Side-chain replacements in a nanobody designed against ribosomal protein bL17

The target is bL17, a protein of the large subunit of the bacterial ribosome. The site addressed by the 126-residue nanobody consists of helical segments and the loops that adjoin them.

Target sequence: MRHGKAGRKLNRNSSARVALARAQATALLREGRIQTTLTKAKELRPFVEQLITTAKGGDLHSRRLVAQDIHDKDVVRKVMDEVAPKYAERPGGYTRILRVGTRRGDGVTMALIELV

Starting nanobody sequence: QVQLQESGGGLVQPGSSLRLSCAASGFIFDEYAMHWVRQAPGKGPEWVSIISMFGGGANYATSVKGRFSISRDNPSKTLYLQMNSLRPEDSAVYYCARGGPGAGRGYYGNLDNFYRGQGTQVTVSS

Computed backbone of the complex, before any changes:
Amino acid sequence: MRHGKAGRKLNRNSSARVALARAQATALLREGRIQTTLTKAKELRPFVEQLITTAKGGDLHSRRLVAQDIHDKDVVRKVMDEVAPKYAERPGGYTRILRVGTRRGDGVTMALIELV
Amino acid sequence: QVQLQESGGGLVQPGSSLRLSCAASGFIFDEYAMHWVRQAPGKGPEWVSIISMFGGGANYATSVKGRFSISRDNPSKTLYLQMNSLRPEDSAVYYCARGGPGAGRGYYGNLDNFYRGQGTQVTVSS
């Protein structure tokens, strides 16, 4: 019998948001920058910055934690071997968000999120 | 049981080079990023360099970038620091270091939680 509380069971929208965050983080870490909506960029930032902070542990345990959210093994290796060492002296703030206009059709504010 | 043994220090003139070595045992070496840290008399520890677990990436403190080069040989469980163009301000005890449990977020934050050896003295004096 499970005694679950809020945060253990995600509704379908929450599961889709986690899946989106994982995919966008993977793309950002692979490419160094991605374009998305401003709202999605703001949601992505704390998620990906926590992944980078975790990777700075620099050990197998930290690698396994990153791999829980980054399923592409080549991207996990890149994060551990290239991205995290780059930010070894920096306590945070590994990304920046730049507004890049509005999308035709719906007028949504678009943004670029990139590793600094 | 983590054991780190530094060697290769000495007394040298400004502009000289030295290569430091660190023999590691008591843990699985290639599962950890490794660091060099130094401490001058009367000062707190100063982070010098990091190398990733497989040697694919490295970074350096601004004060040594371009002059120092970190490397590792995972089969021999050995960490190296090549120090070129040494200056008097590089004089310190140099420590080979591995992050401990509380330092799992990388070197930033608290160097006091790092496992380190006894150090090797580097003195740069004219």
């Amino acid at each position: 019998m499970r005694h679950g509380k809020a945060g253990r069971k995600l509704n379908r929208n929450s599961s889709a948001r986690v899946a989106l965050a994982r995919a966008q983080a993977t793309a950002l870490l692979r490419e160094g920058r991605i374009q998305t909506t401003l709202t999605k960029a703001k949601e992505l930032r704390p998620f990906v910055e926590q992944l980078i902070t975790t990777a700075k542990g620099g050990d197998l345990h930290s690698r396994r934690l990153v791999a829980q959210d980054i399923h592409d093994k080549d991207v996990v290796r890149k994060v551990m071997d290239e991205v995290a060492p780059k930010y070894a002296e920096r306590p945070g703030g590994y990304t920046r968000i730049l507004r890049v206009g509005t999308r035709r059709g719906d007028g949504v504010t678009m943004a670029l999120i990139e590793l600094v | 049981q983590v054991q780190l043994q530094e060697s290769g220090g000495g007394l040298v003139q400004p502009g000289s080079s030295l290569r430091l070595s660190c023999a590691a045992s008591g843990f699985i070496f290639d599962e950890y990023a490794m660091h060099w840290v130094r401490q001058a008399p009367g000062k707190g520890p100063e982070w010098v360099s990091i190398i990733s677990m497989f040697g694919g990436g490295a970074n350096y403190a601004t004060s040594v970038k371009g002059r120092f080069s970190i490397s590792r040989d995972n089969p021999s469980k050995t960490l190296y620091l090549q120090m070129n163009s040494l200056r008097p301000e590089d004089s310190a005890v140099y420590y080979c270091a591995r992050g401990g449990p509380g330092a799992g977020r990388g070197y930033y934050g608290n160097l006091d939680n790092f496992y380190r050896g006894q150090g090797t003295q580097v003195t740069v004096s004219s």

Residues are numbered sequentially along each chain, without an antibody numbering scheme. The site spans two stretches of the target, T53 to R63 and M80 to Y94. In the starting design, CDR1 lies against target G58, D59 and L60, CDR2 lies mainly against D81 and P85, and CDR3 reaches target G57 and the loop from A88 to P91. Nothing here has been tested at the bench, and all structures and changes in binding are computed predictions. Each design is made from, and compared with, the best one so far, called the baseline.

1. Y108W gives a poorer predicted binder than the starting design. In the baseline, Y108 of CDR3 rests against target E89, R90 and P91. With tryptophan, the nanobody cannot be placed reliably, so its new contacts are unknown. The larger ring may fit this loop less well, and tyrosine is retained.

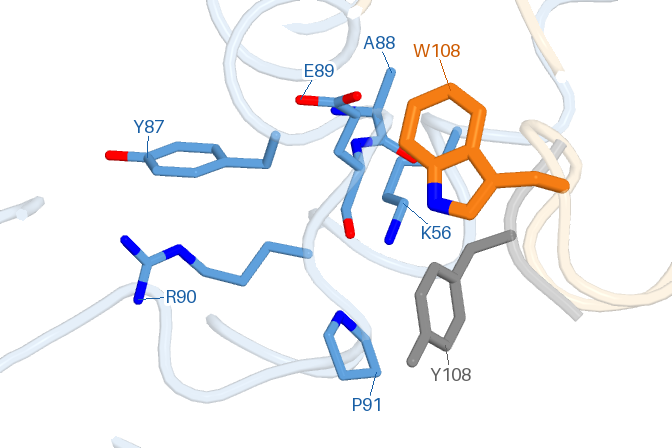
Y108W, overlaid on the earlier design's pose near target K56 and Y87 to P91, with the old side chain gray, the new one orange and target residues blue. Here and below, any dashes link polar atoms that lie close in one sampled model; only those that persist from model to model count as bonds in the text.

2. With Y32H, the nanobody is a better predicted binder. This CDR1 position lies against target D59 with either ring, and binder M53 gains a contact with target L60. The smaller, polar histidine may suit the neighbouring aspartate or let M53 settle closer. Y32H is carried forward.

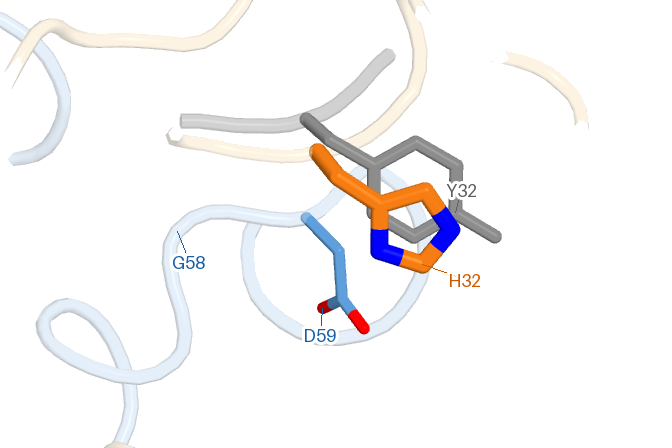
Y32H beside target G58 and D59.

3. M53I makes a far poorer predicted binder. M53, in CDR2, packs against target D59, L60 and R63, whereas the isoleucine design has no dependable modelled arrangement. A long, flexible side chain plausibly reaches across these residues in a way that a shorter, β-branched one cannot. The baseline keeps methionine.

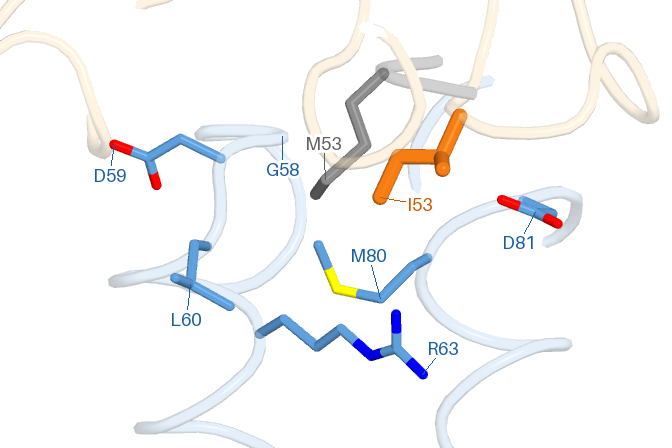
M53I among target G58, D59, L60, R63, M80 and D81.

4. The A58T/G99L design is a better predicted binder. Neither original residue has a steady contact with the target. T58 in CDR2 now grazes target P85 and L99 in CDR3 packs against target G57, while binder R105 loses its contact with target T53. Added packing is a plausible cause, but the two contributions cannot be separated. Both replacements enter the baseline.

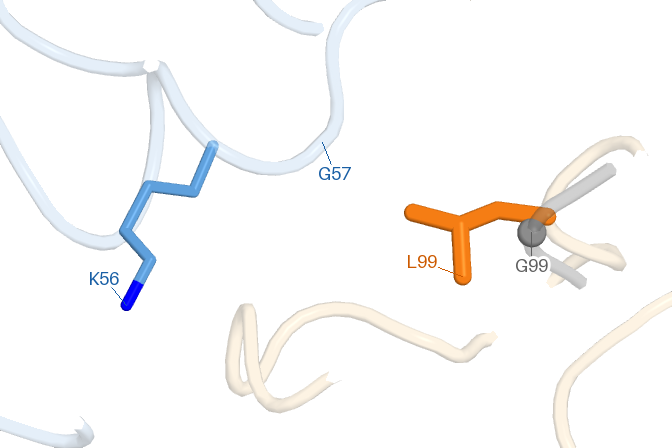
G99L next to target K56 and G57.

5. G56K yields a better predicted binder and is kept. This CDR2 position only brushes target D81, both before and after, so the contacts do not explain the gain. Longer-range attraction between the lysine and the aspartate is one possibility.

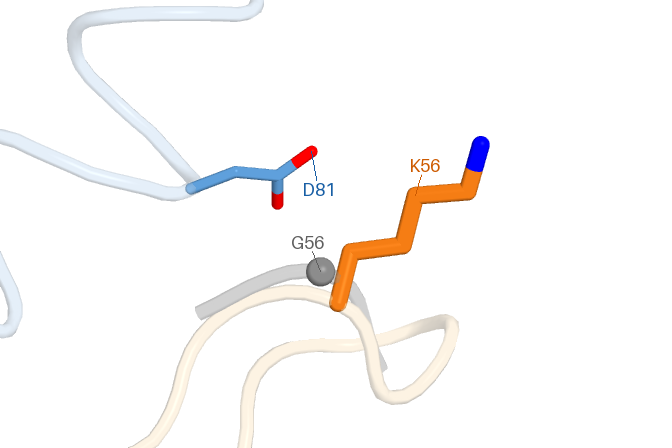
Binder replacement G56K near target D81.

6. E31F produces a much poorer predicted binder and is dropped. E31, in CDR1, packs against target L60 and shares a backbone-to-backbone hydrogen bond with it. The phenylalanine design gives no trustworthy complex. Although a neighbouring leucine might seem to invite a hydrophobic partner, the ring may be too bulky, or the lost charge may matter.

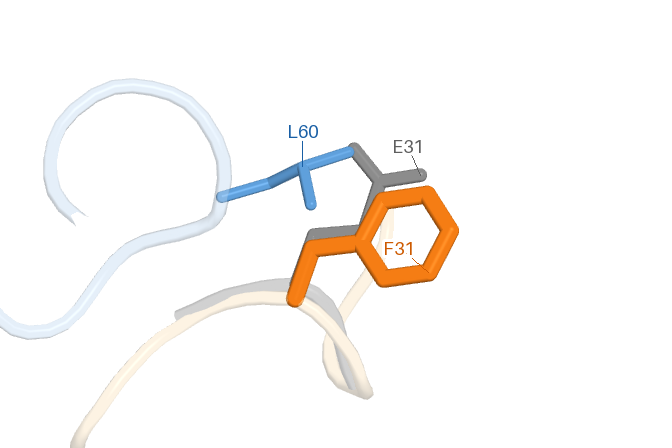
E31F beside target L60.

7. The pair E31L/G106M results in a far poorer predicted binder. In the baseline, E31 holds target L60, and the backbone of G106 in CDR3 hydrogen-bonds to target K56. The new design's position is too uncertain to show what becomes of either contact. Either replacement could be responsible, and neither is kept.

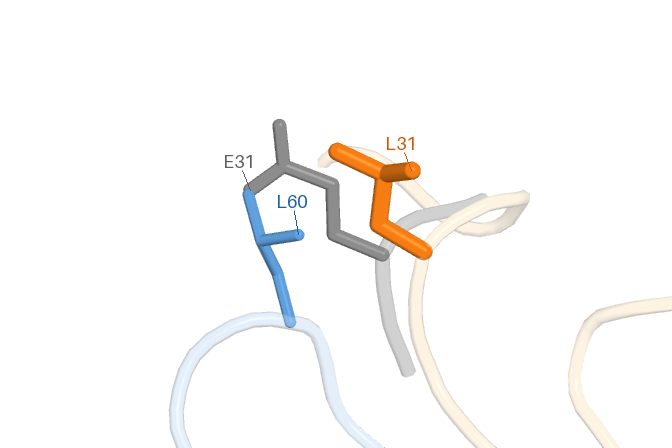
E31L beside target L60.

8. With E31I alone, the design is a far poorer predicted binder, and the baseline stands. The model again finds no reliable placement in which to follow the contacts with target L60. Every design with a hydrophobic residue at binder position 31 has fared badly, which suggests a need for polarity or negative charge more than a problem with one shape.

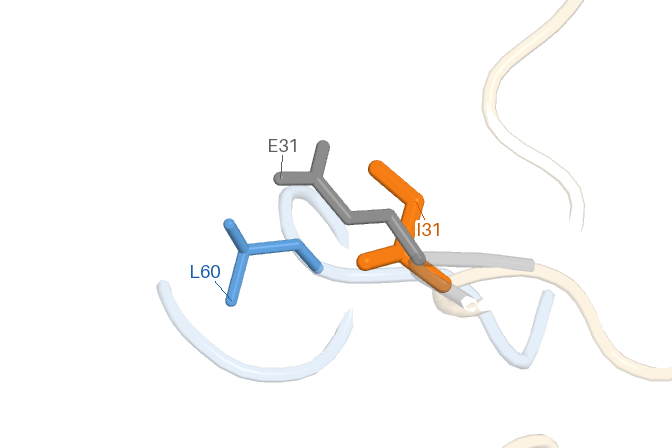
E31I beside target L60.

9. F54S makes the nanobody a far better predicted binder. F54, in CDR2, lies against target D81 in the starting design but has no steady contact in the current baseline. Serine forms a hydrogen bond to D81, and binder S52 regains its packing against the same residue. A small hydroxyl side chain appears to suit this carboxylate much better than a large nonpolar ring. F54S is carried forward.

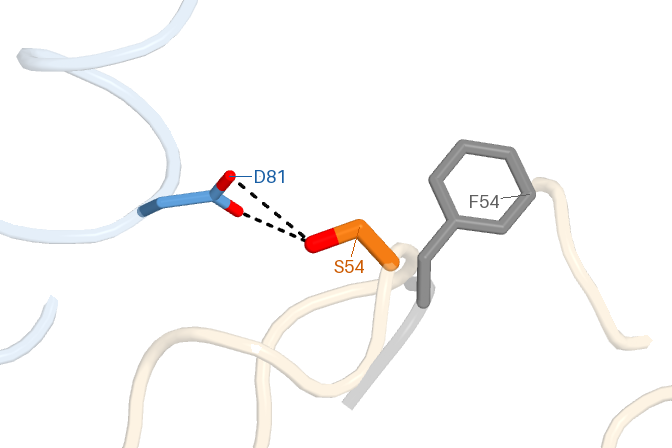
F54S next to target D81.

10. S54F/T58A/L99G, which restores three starting residues, is a much poorer predicted binder. The hydrogen bond from position 54 to target D81 disappears, as do the light touch of 58 on target P85 and the packing of 99 on target G57. Binder M53 also loses target R63. New packing of binder K56 on D81 and binder Y107 on target P91 does not compensate. Design 9 suggests that losing serine accounts for part of the decline. The baseline is unchanged.

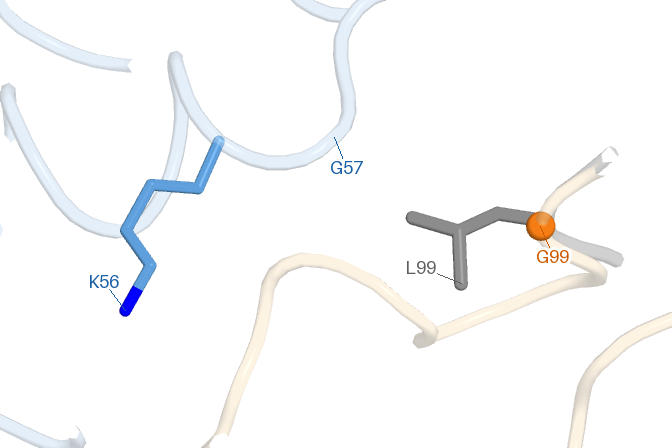
L99G next to target K56 and G57.

11. E31D/Y107N is about as good a predicted binder as the baseline and is not adopted. D31 preserves both the backbone hydrogen bond and the packing with target L60. In CDR3, Y107 has no steady contact in the baseline, and N107 only skims target K56 and P91. Unless the two effects cancel, a shorter acidic residue is tolerated at position 31.

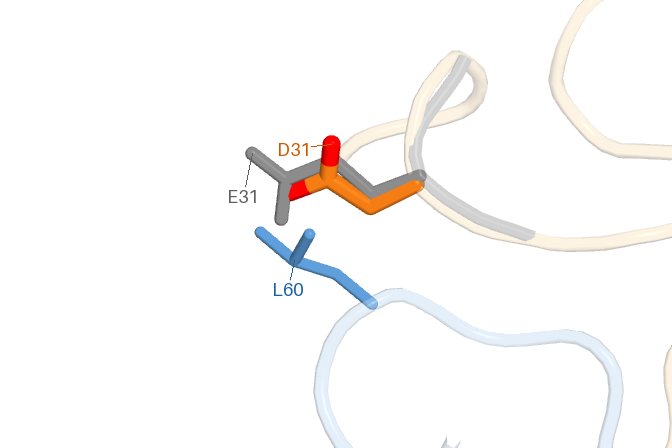
E31D beside target L60.

12. E31D/G106N/Y108L gives a better predicted binder, and all three replacements are carried forward. D31 retains the contacts with target L60. Position 106 trades its backbone hydrogen bond to target K56 for packing on target P91. Position 108 gives up a hydrogen bond to the target K56 backbone, stays against A88 and adds E89. Binder R105 now hydrogen-bonds through its backbone to target K56, bonds to the backbone of P91 and packs against that proline. Meanwhile, binder W47 loses target A88, binder N59 its bond to the target K86 backbone, and binder L99 target G57. The rearranged CDR3 contacts may underlie the gain, but no single replacement can be credited.

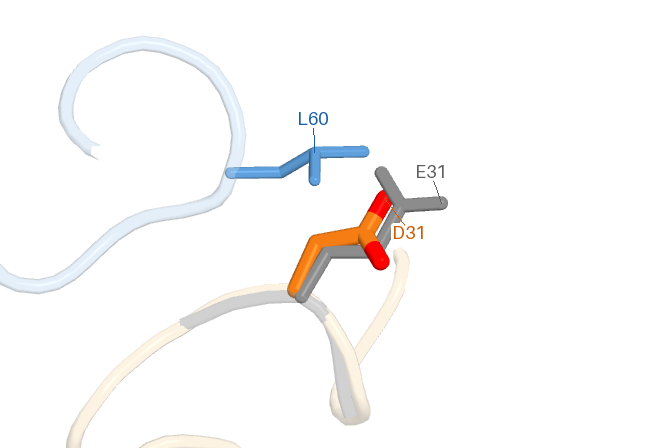
E31D shown with target L60.

13. The H32T/R105F design is a far poorer predicted binder and is discarded. Where H32 packs against target D59, threonine only brushes G58 and D59. F105 keeps the contact with target T53 but lacks the arginine's packing on P91 and its hydrogen bonds with target K56 and P91. Binder M53 loses target R63 and binder Y107 loses target A88, although W47 and N59 recover the contacts lost in design 12. Both replaced positions lose contact, so both may contribute.

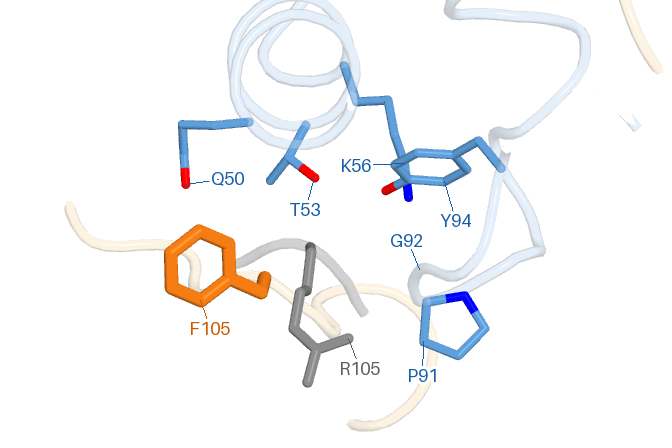
R105F among target Q50, T53, K56, P91, G92 and Y94.

14. R105Y alone leaves the nanobody a poorer predicted binder. Tyrosine still packs against target T53 and P91, but the position's hydrogen bonds to target K56 and P91 are gone. Binder L99 returns to target G57 and binder Y107 bonds to the target K56 backbone, without making up the difference. Packing alone therefore seems insufficient here, and arginine stays.

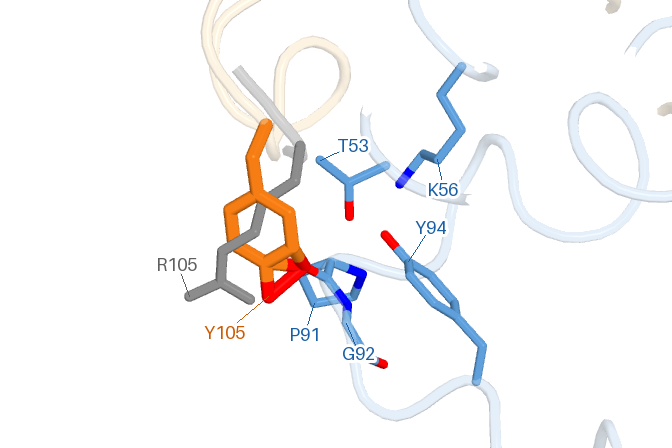
R105Y among target T53, K56, P91, G92 and Y94.

15. N106V is a poorer predicted binder and is not kept. Asparagine packs against target P91, whereas valine only grazes target K56 and A88. The adjacent R105 loses its hydrogen bonds and its packing on P91, although binder W47 and I50 gain contact with target A88 and N59 bonds to the target K86 backbone. The β-branched valine may shift the loop away from the shape that positions R105.

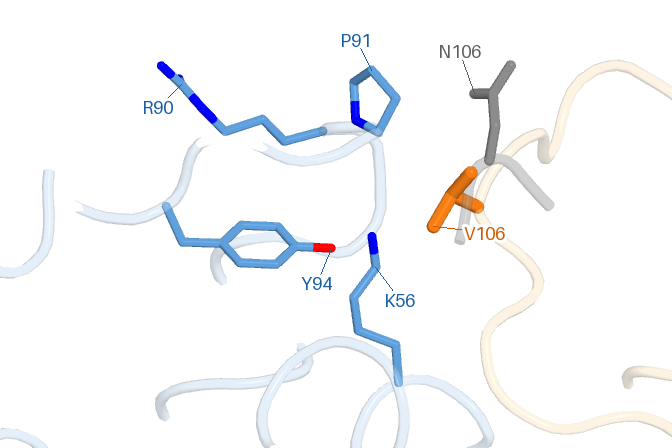
N106V near target K56, R90, P91 and Y94.

The best design overall is design 12, which carries E31D/Y32H/F54S/G56K/A58T/G99L/G106N/Y108L. It is a far better predicted binder than the starting nanobody, and its interface is modelled with confidence.

Final nanobody sequence: QVQLQESGGGLVQPGSSLRLSCAASGFIFDDHAMHWVRQAPGKGPEWVSIISMSGKGTNYATSVKGRFSISRDNPSKTLYLQMNSLRPEDSAVYYCARLGPGAGRNYLGNLDNFYRGQGTQVTVSS

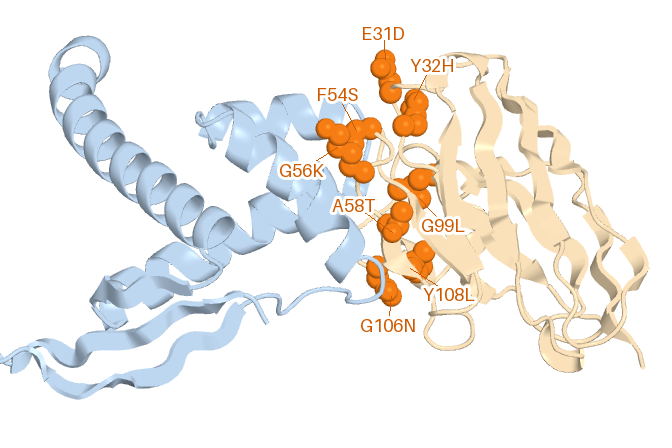
The whole final complex, with the target pale blue, the binder pale orange and the side chains that differ from the start as orange spheres.

Against target G58 to R63, the predictions favor an acidic residue at binder position 31, histidine at 32 and flexible methionine at 53, with backbone hydrogen bonds from positions 31 and 33. At target D81, they favor small hydrogen-bonding side chains, with S54 joining S52, and a lysine nearby at binder position 56. Binder W47, I50 and N59 cover target E89 and P85, although alternatives there are untested. In CDR3, they favor R105, which links target T53, K56 and P91, together with N106, while Y107 and L108 lie against target A88. The predictions argue against hydrophobic residues at binder position 31, isoleucine at 53, phenylalanine at 54, aromatic rings at 105, valine at 106 and tryptophan at 108.